# Tuning a minibinder against a MoaD/ThiS family protein

The target is a MoaD/ThiS family protein from Candidatus Poseidoniales.

Target sequence: MRTAECVDKLPLQSINMNDGEPHSIIVLTFGPLAEKLGWKRKEHLIRQNTSISDVVESIGLTLNQQKGLLFAVNGSQCKSDVKLQPGDELALLPPVSGG

Starting binder: NPAKLVSKEEAMRILKMALITNVWLAKLAFLKEKKPLSEEEAKKIEDEKENLREGLEIIQKMMKNNMGLSDEEVKKIMDYSEKKAAEIAEKEAQ

Predicted starting complex, target first:
């Protein structure tokens, strides 16, 4: 499904020109992070210009819990200021030091 | 966002994450082998293992996308990581 949307290159932003309409991403968590949060996969609503850091804050991680996290969007490592798009998969990979 | 090569430090974190995830998998295997488990406990362990395997798939994609590794190079790294993780998990289970 998501691959077909990318191949079609439909400008989802043009469909979602209404700034107030929510869009969604999938947030994935693993290992100790998933255990701490109590979920492994969650649909998360975003608005236009929502960054990874905005999502991480809204799911309730403290600054200490965010320390050392790796972020992957659709299988590629991203920095926290990267903007998310509808249908993205955001993986939160737990820090290695707390292992 | 287009994939880009990461710094050496970030690459080392990706490799370390692969190793630690494999250690968690190996520890679950030791736990299941070492004690009798209820159906609920066995289901929970299998669910945890599946979650960790999904994480490893994402980490392998990061190795290709952000470290420029071929499928063959990723396989070699993962095979080594699994072997090393088993050694670590066995030592820590003592």
């Amino acid at each position: 499904m998501r691959t077909a949307e990318c191949v079609d290159k439909l400008p989802l932003q043009s469909i979602n020109m209404n700034d107030g309409e929510p869009h969604s991403i999938i947030v994935l968590t693993f290992g100790p992070l998933a255990e701490k949060l109590g979920w492994k996969r969650k649909e998360h609503l975003i608005r236009q210009n929502t960054s990874i850091s905005d999502v991480v804050e809204s799911i309730g991680l403290t600054l200490n819990q965010q320390k050392g996290l790796l972020f992957a969007v659709n299988g590629s490592q991203c920095k926290s200021d990267v903007k998310l798009q509808p249908g993205d998969e955001l993986a939160l990979l737990p820090p290695v030091s707390g292992g | 966002n287009p994939a880009k090569l990461v710094s050496k430090e970030e690459a080392m974190r990706i490799l370390k994450m692969a190793l630690i995830t494999n250690v968690w998998l190996a520890k679950l295997a030791f736990l299941k082998e070492k004690k009798p488990l209820s159906e609920e406990e066995a289901k929970k362990i299998e669910d945890e293992k599946e979650n960790l395997r999904e994480g490893l798939e994402i980490i392998q994609k990061m190795m290709k996308n952000n470290m420029g590794l071929s499928d063959e190079e990723v396989k070699k790294i993962m095979d080594y990581s699994e072997k090393k993780a088993a050694e670590i998990a066995e030592k820590e289970a003592q």

All structures and outcomes here are computed predictions, and none has been tested in an experiment.

## Along the target's Gly75 and Pro94 loops

The first variant puts p.Val6Ile, p.Glu10Asp and p.Asn65Asp into the starting binder, and predicted binding is much weaker. Asn65, on the binder's second helix, hydrogen-bonds to target Ser76 and the backbone of target Gly75. Asp65 keeps only the Ser76 bond, plausibly because a carboxylate cannot donate a hydrogen bond as an amide can.

Binder Ile6 also loosens against target Gln77, while Asp10 gains a salt bridge to target Lys79, so no single mutation can take the blame. The starting design remains the current lead.

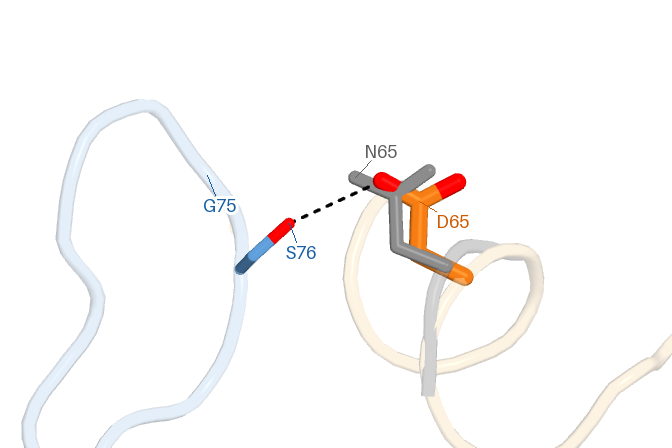
The p.Asn65Asp site, with the old side chain in gray, the new one in orange, and target Gly75 and Ser76 in blue. These views use one predicted model apiece and draw its polar contacts as dashes; some don't hold up in repeat predictions, and the text doesn't count them.

Combining p.Glu10Gln, p.Trp24Leu and p.Asp47Gln weakens predicted binding. On the first helix, the broad ring of Trp24 rests against target Gly31, Pro32 and Pro94, whereas the smaller leucine finds no lasting contact. That loss is the likeliest cause, since binder position 47 keeps its backbone hydrogen bond to target Lys40 and position 10 stays peripheral.

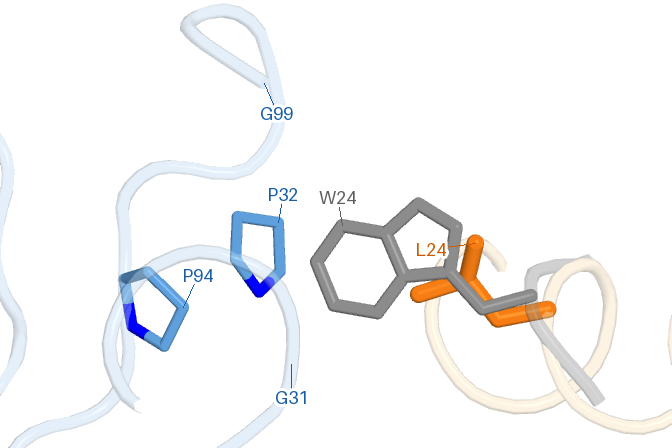
The p.Trp24Leu site beside target Gly31, Pro32 and Pro94.

With p.Lys16Met, p.Ile20Ser and p.Glu33Arg, all on the first helix, predicted binding is about the same. Met16 gives up lysine's contact with target Val96, Ser20 still touches that valine as isoleucine did, and position 33 has no steady contact either way. This edge of the interface appears forgiving.

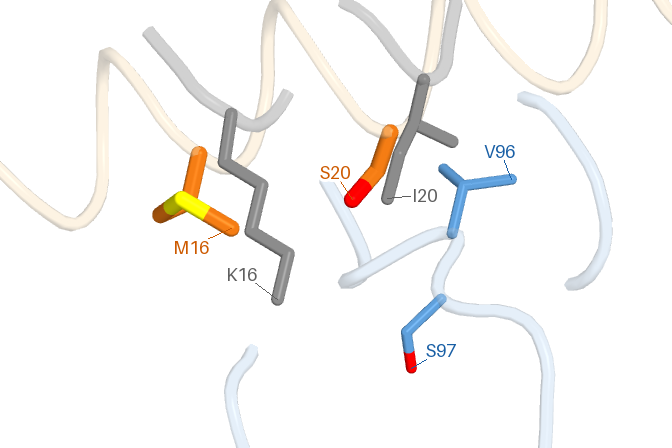
The p.Ile20Ser and p.Lys16Met sites near target Val96 and Ser97.

## The second helix and its flanks

Next come p.Glu10His, p.Asn51Tyr and p.Met62Ser, which make predicted binding far weaker. In the current lead, Asn51 hydrogen-bonds to the backbone of target Thr29 and Gly31 and lies against Phe30 and Lys40. Binder Met62 nestles among target Ala72, Gln77 and Leu93. The variant cannot be placed reliably on the target, so its contacts are unknown, but a bulky tyrosine may not fit where asparagine did.

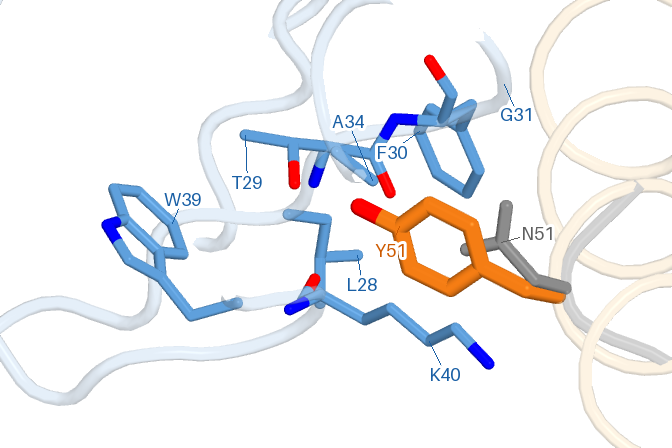
The p.Asn51Tyr mutation overlaid on the current lead's pose, near target Thr29, Phe30, Gly31 and Lys40.

Predicted binding hardly moves with p.Val6Ile, p.Glu54Asp and p.Met62Ala. Ala62 loses methionine's side-chain packing but keeps its backbone-to-backbone hydrogen bond with target Gly75. Binder Ile6 lets go of target Gln77, and the shorter Asp54 only grazes target Phe30. These packing contacts seem dispensable, at least in this combination.

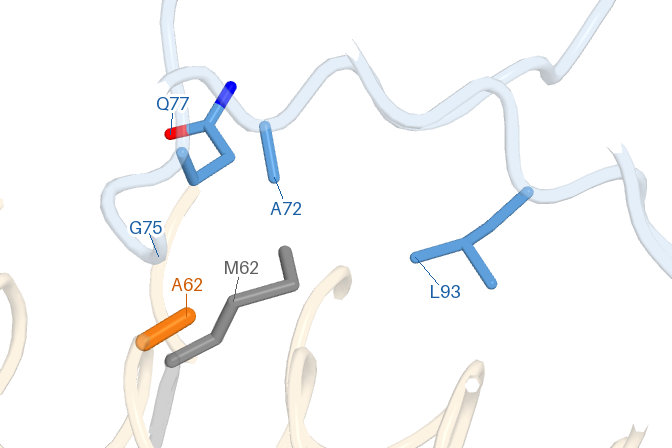
The p.Met62Ala site among target Ala72, Gly75, Gln77 and Leu93.

On its own, p.Glu10Gln leaves predicted binding essentially unchanged. Glutamate skims target Gln77 and Lys79, and glutamine skims only Gln77, so the charge seems to matter little. This also suggests that the second variant suffered from its other mutations.

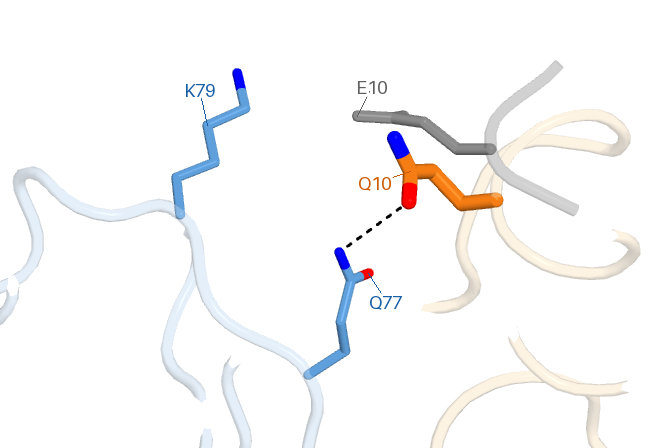
The p.Glu10Gln site with target Gln77 and Lys79.

A variant carrying p.Lys4Asn, p.Val6Gln and p.Lys16Leu is predicted to bind about as well as the current lead. In the binder's opening loop, position 4 has no stable contact before or after, and Gln6 loses valine's contact with target Gln77. Leu16 leans on target Val96, presumably standing in for lysine's hydrocarbon stem.

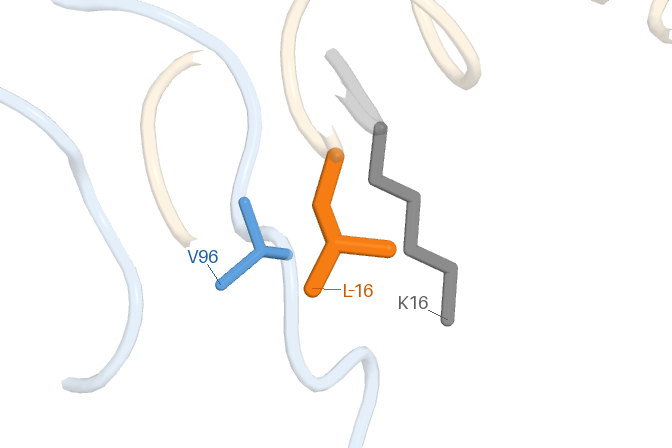
The p.Lys16Leu site next to target Val96.

The single mutation p.Asn51Gln weakens predicted binding sharply. Glutamine offers the same amide on a chain one carbon longer, yet no trustworthy binding arrangement emerges. Asparagine's hydrogen bonds to target Thr29 and Gly31 probably depend on exact reach, since backbone atoms have little freedom to adjust.

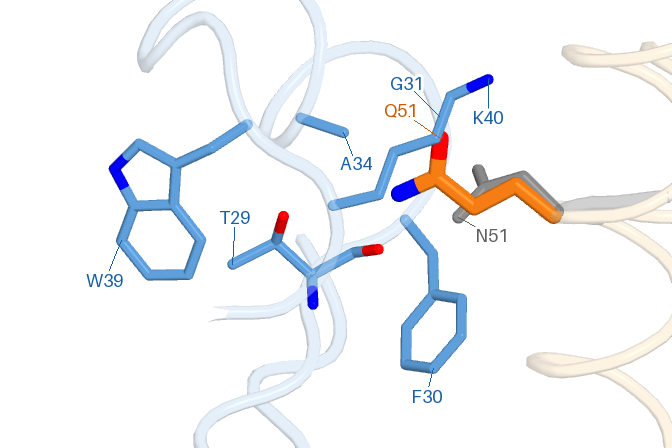
The p.Asn51Gln mutation superimposed on the current lead's pose, with target Thr29, Phe30 and Gly31.

With p.Lys16Ile, predicted binding holds steady. Isoleucine touches target Val96 just as lysine does, another sign that a positive charge is unnecessary here. No mutation has been carried forward so far.

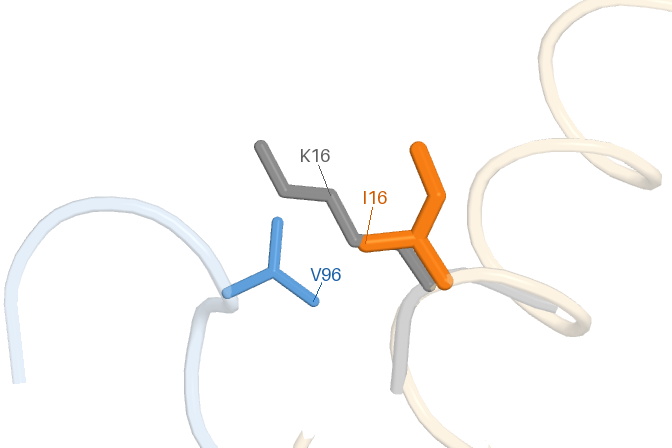
The p.Lys16Ile site beside target Val96.

## Facing the target's Gly75, Ser76 and Gln77

Introducing p.Asn66Ser on the second helix makes predicted binding stronger. Serine keeps asparagine's hydrogen bond to the backbone of target Gln77 but drops its packing against Ser76 and Gln77. Next door, binder Asn65 trades its hydrogen bond to target Ser76 for a packing contact. A smaller polar side chain may let the helix settle more comfortably against this loop. This variant becomes the current lead.

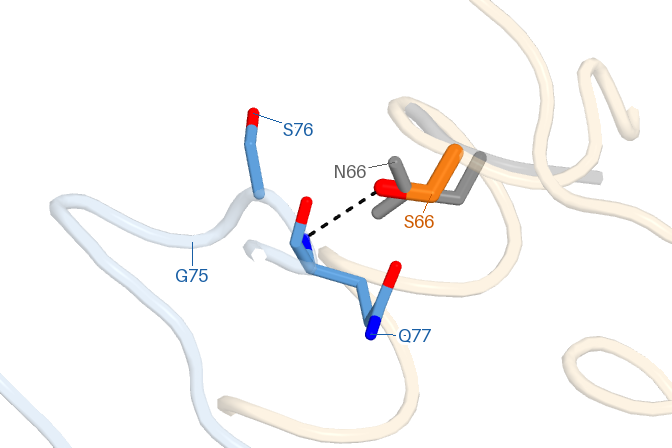
The p.Asn66Ser site facing target Gly75, Ser76 and Gln77.

Adding p.Met62Phe to the new lead gives much weaker predicted binding. Flexible methionine fits among target Ala72, Gln77 and Leu93, but the phenylalanine variant has no dependable placement. Since alanine was tolerated here, crowding by the rigid ring is a more likely explanation than lost packing.

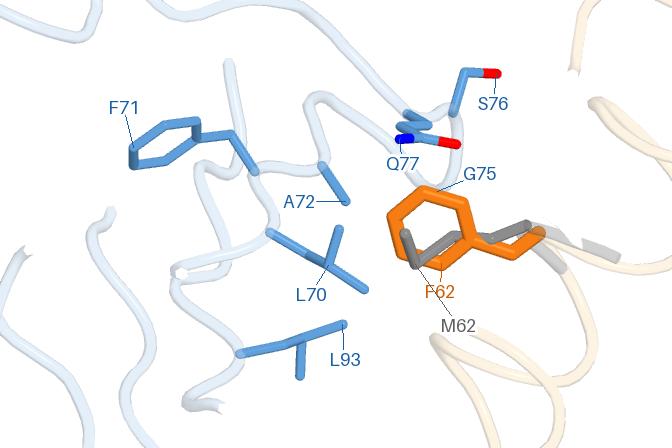
The p.Met62Phe mutation laid onto the current lead's pose, among target Ala72, Gly75, Gln77 and Leu93.

Together, p.Arg13Lys, p.Glu54Asp and p.Ser66His weaken predicted binding greatly. In the current lead, Arg13 hydrogen-bonds to the backbone of target Gly68 and rests on Leu70, while lysine only brushes target Leu70 and Val96. Binder position 54 stays marginal.

His66 keeps the bond to target Gln77 and adds contact with Ser76, but the backbone bond between binder Met62 and target Gly75 disappears. The larger ring may nudge the helix away, though its effect cannot be separated from the other mutations.

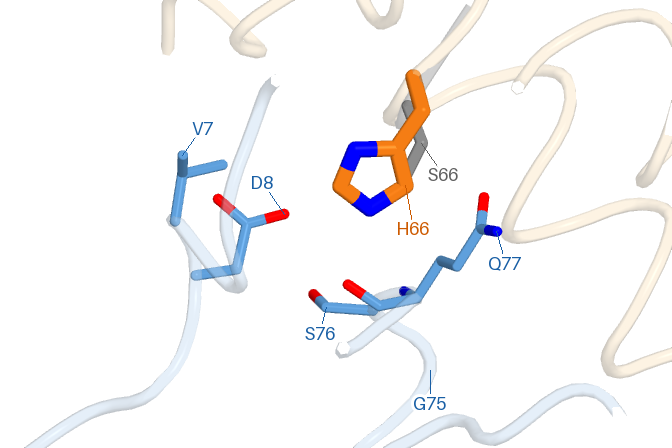
The p.Ser66His site near target Gly75, Ser76 and Gln77, with the current lead laid onto the variant's pose.

For p.Asn65Glu alone, predicted binding is far weaker. Glutamate hydrogen-bonds to target Ser76 but loses asparagine's bond to the Gly75 backbone. Binder Met62 loses its Gly75 bond too, and a new one from binder Lys61 to the backbone of target Asn74 does not compensate. Both acidic replacements at position 65 thus suggest that this loop wants a hydrogen-bond donor.

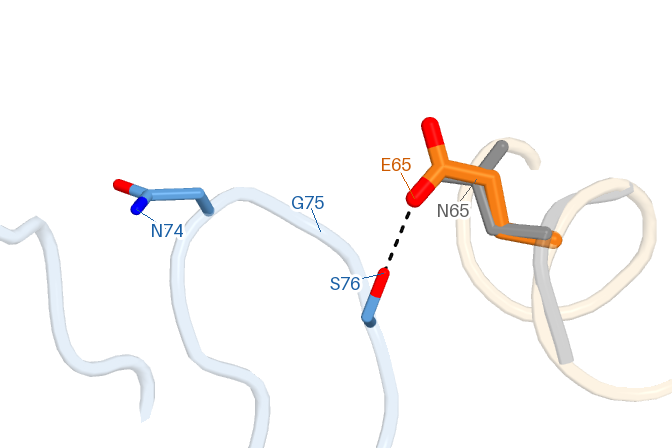
The p.Asn65Glu site alongside target Asn74, Gly75 and Ser76.

The combination of p.Lys16Ile, p.Met62His and the reversion p.Ser66Asn leaves predicted binding much weaker. The modelled complex is too uncertain to show what becomes of the contacts with target Val96 and the Gly75 loop. Ile16 was neutral earlier, and Asn66 undoes a gain, but His62 is also suspect because it puts another ring where phenylalanine fared poorly.

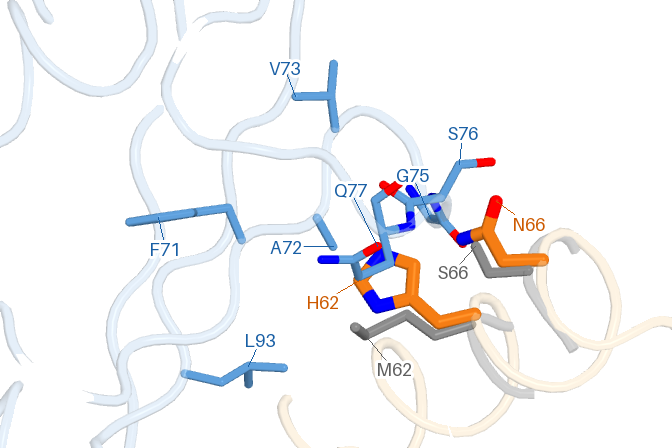
The p.Met62His and p.Ser66Asn mutations overlaid on the current lead's pose, near target Ala72, Gly75, Gln77 and Leu93.

## Around the target's Ser97 and Gly31

With p.Ile20Gln, p.Glu48Tyr and p.Lys49Met, predicted binding is stronger. Gln20 preserves isoleucine's contact with target Val96 and adds hydrogen bonds to the backbone of Pro95 and Ser97, as well as to the Ser97 side chain. Its carbon stem and amide tip seem well matched to a loop offering both greasy and polar groups.

On the second helix, Glu48 only grazed target Lys40, whereas Tyr48 lies against target Gly31 and Glu35. Position 49 still makes no steady contact. Gln20, Tyr48 or both could explain the gain, and all three mutations pass into the current lead.

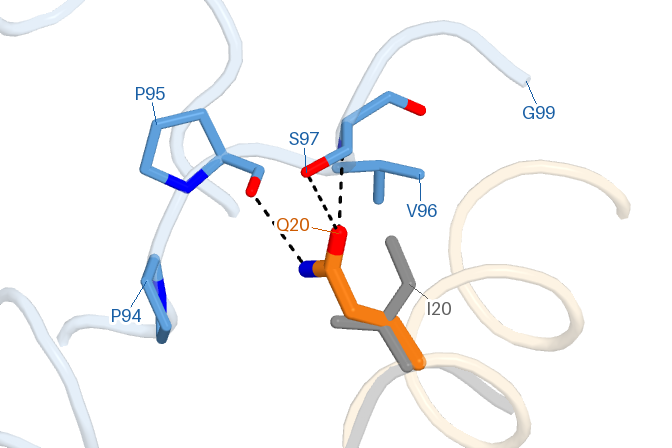
The p.Ile20Gln site beside target Pro95, Val96 and Ser97.

On this background, p.Asn51Phe makes predicted binding far weaker. No reliable placement is found, and phenylalanine's side chain cannot replace the hydrogen bonds to target Thr29 and Gly31. Like tyrosine and glutamine, it is probably also too large for the site.

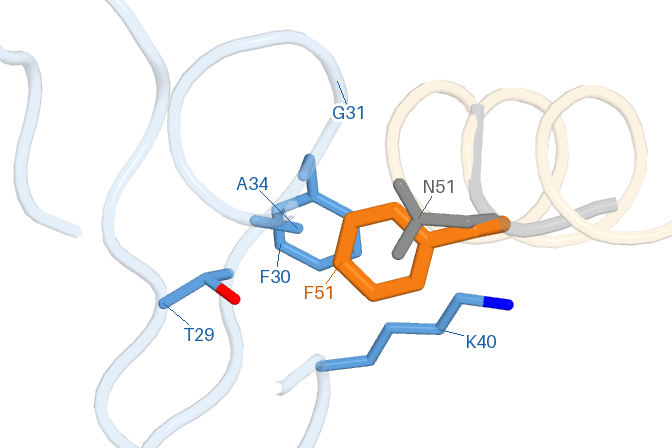
The p.Asn51Phe mutation superimposed on the current lead's pose, with target Thr29, Phe30, Gly31 and Lys40.

## The whole interface

The best design overall carries p.Ile20Gln, p.Glu48Tyr, p.Lys49Met and p.Asn66Ser, and its predicted binding is stronger than the starting binder's, with a confidently modelled interface.

Final binder: NPAKLVSKEEAMRILKMALQTNVWLAKLAFLKEKKPLSEEEAKKIEDYMENLREGLEIIQKMMKNSMGLSDEEVKKIMDYSEKKAAEIAEKEAQ

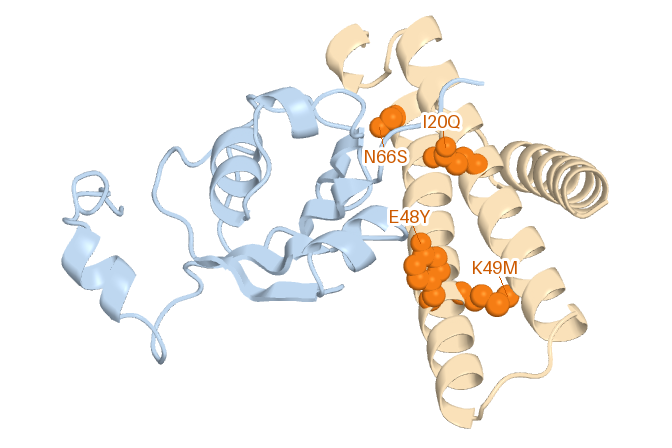
The final complex, with the target in pale blue, the binder in pale orange and side chains that differ from the start as orange spheres.

The predictions favor a binder that meets the backbone of this target's loops with polar side chains of suitable length. That means asparagine at binder position 51 for target Thr29 and Gly31, asparagine at 65 for target Gly75, and a small serine at 66 for target Gln77. Glutamine at 20 and tyrosine at 48 extend the interface, although they were only tried together.

Around these bonds, binder Met17, Ile58 and Ile59 supply hydrophobic packing that was never varied, and Trp24 and Arg13 look worth keeping. Position 62 accepts methionine or alanine with its backbone bond to target Gly75 intact, while position 16 tolerates several hydrophobic replacements. The predictions argue against larger residues at 51, rings at 62 and possibly 66, and acidic side chains at 65.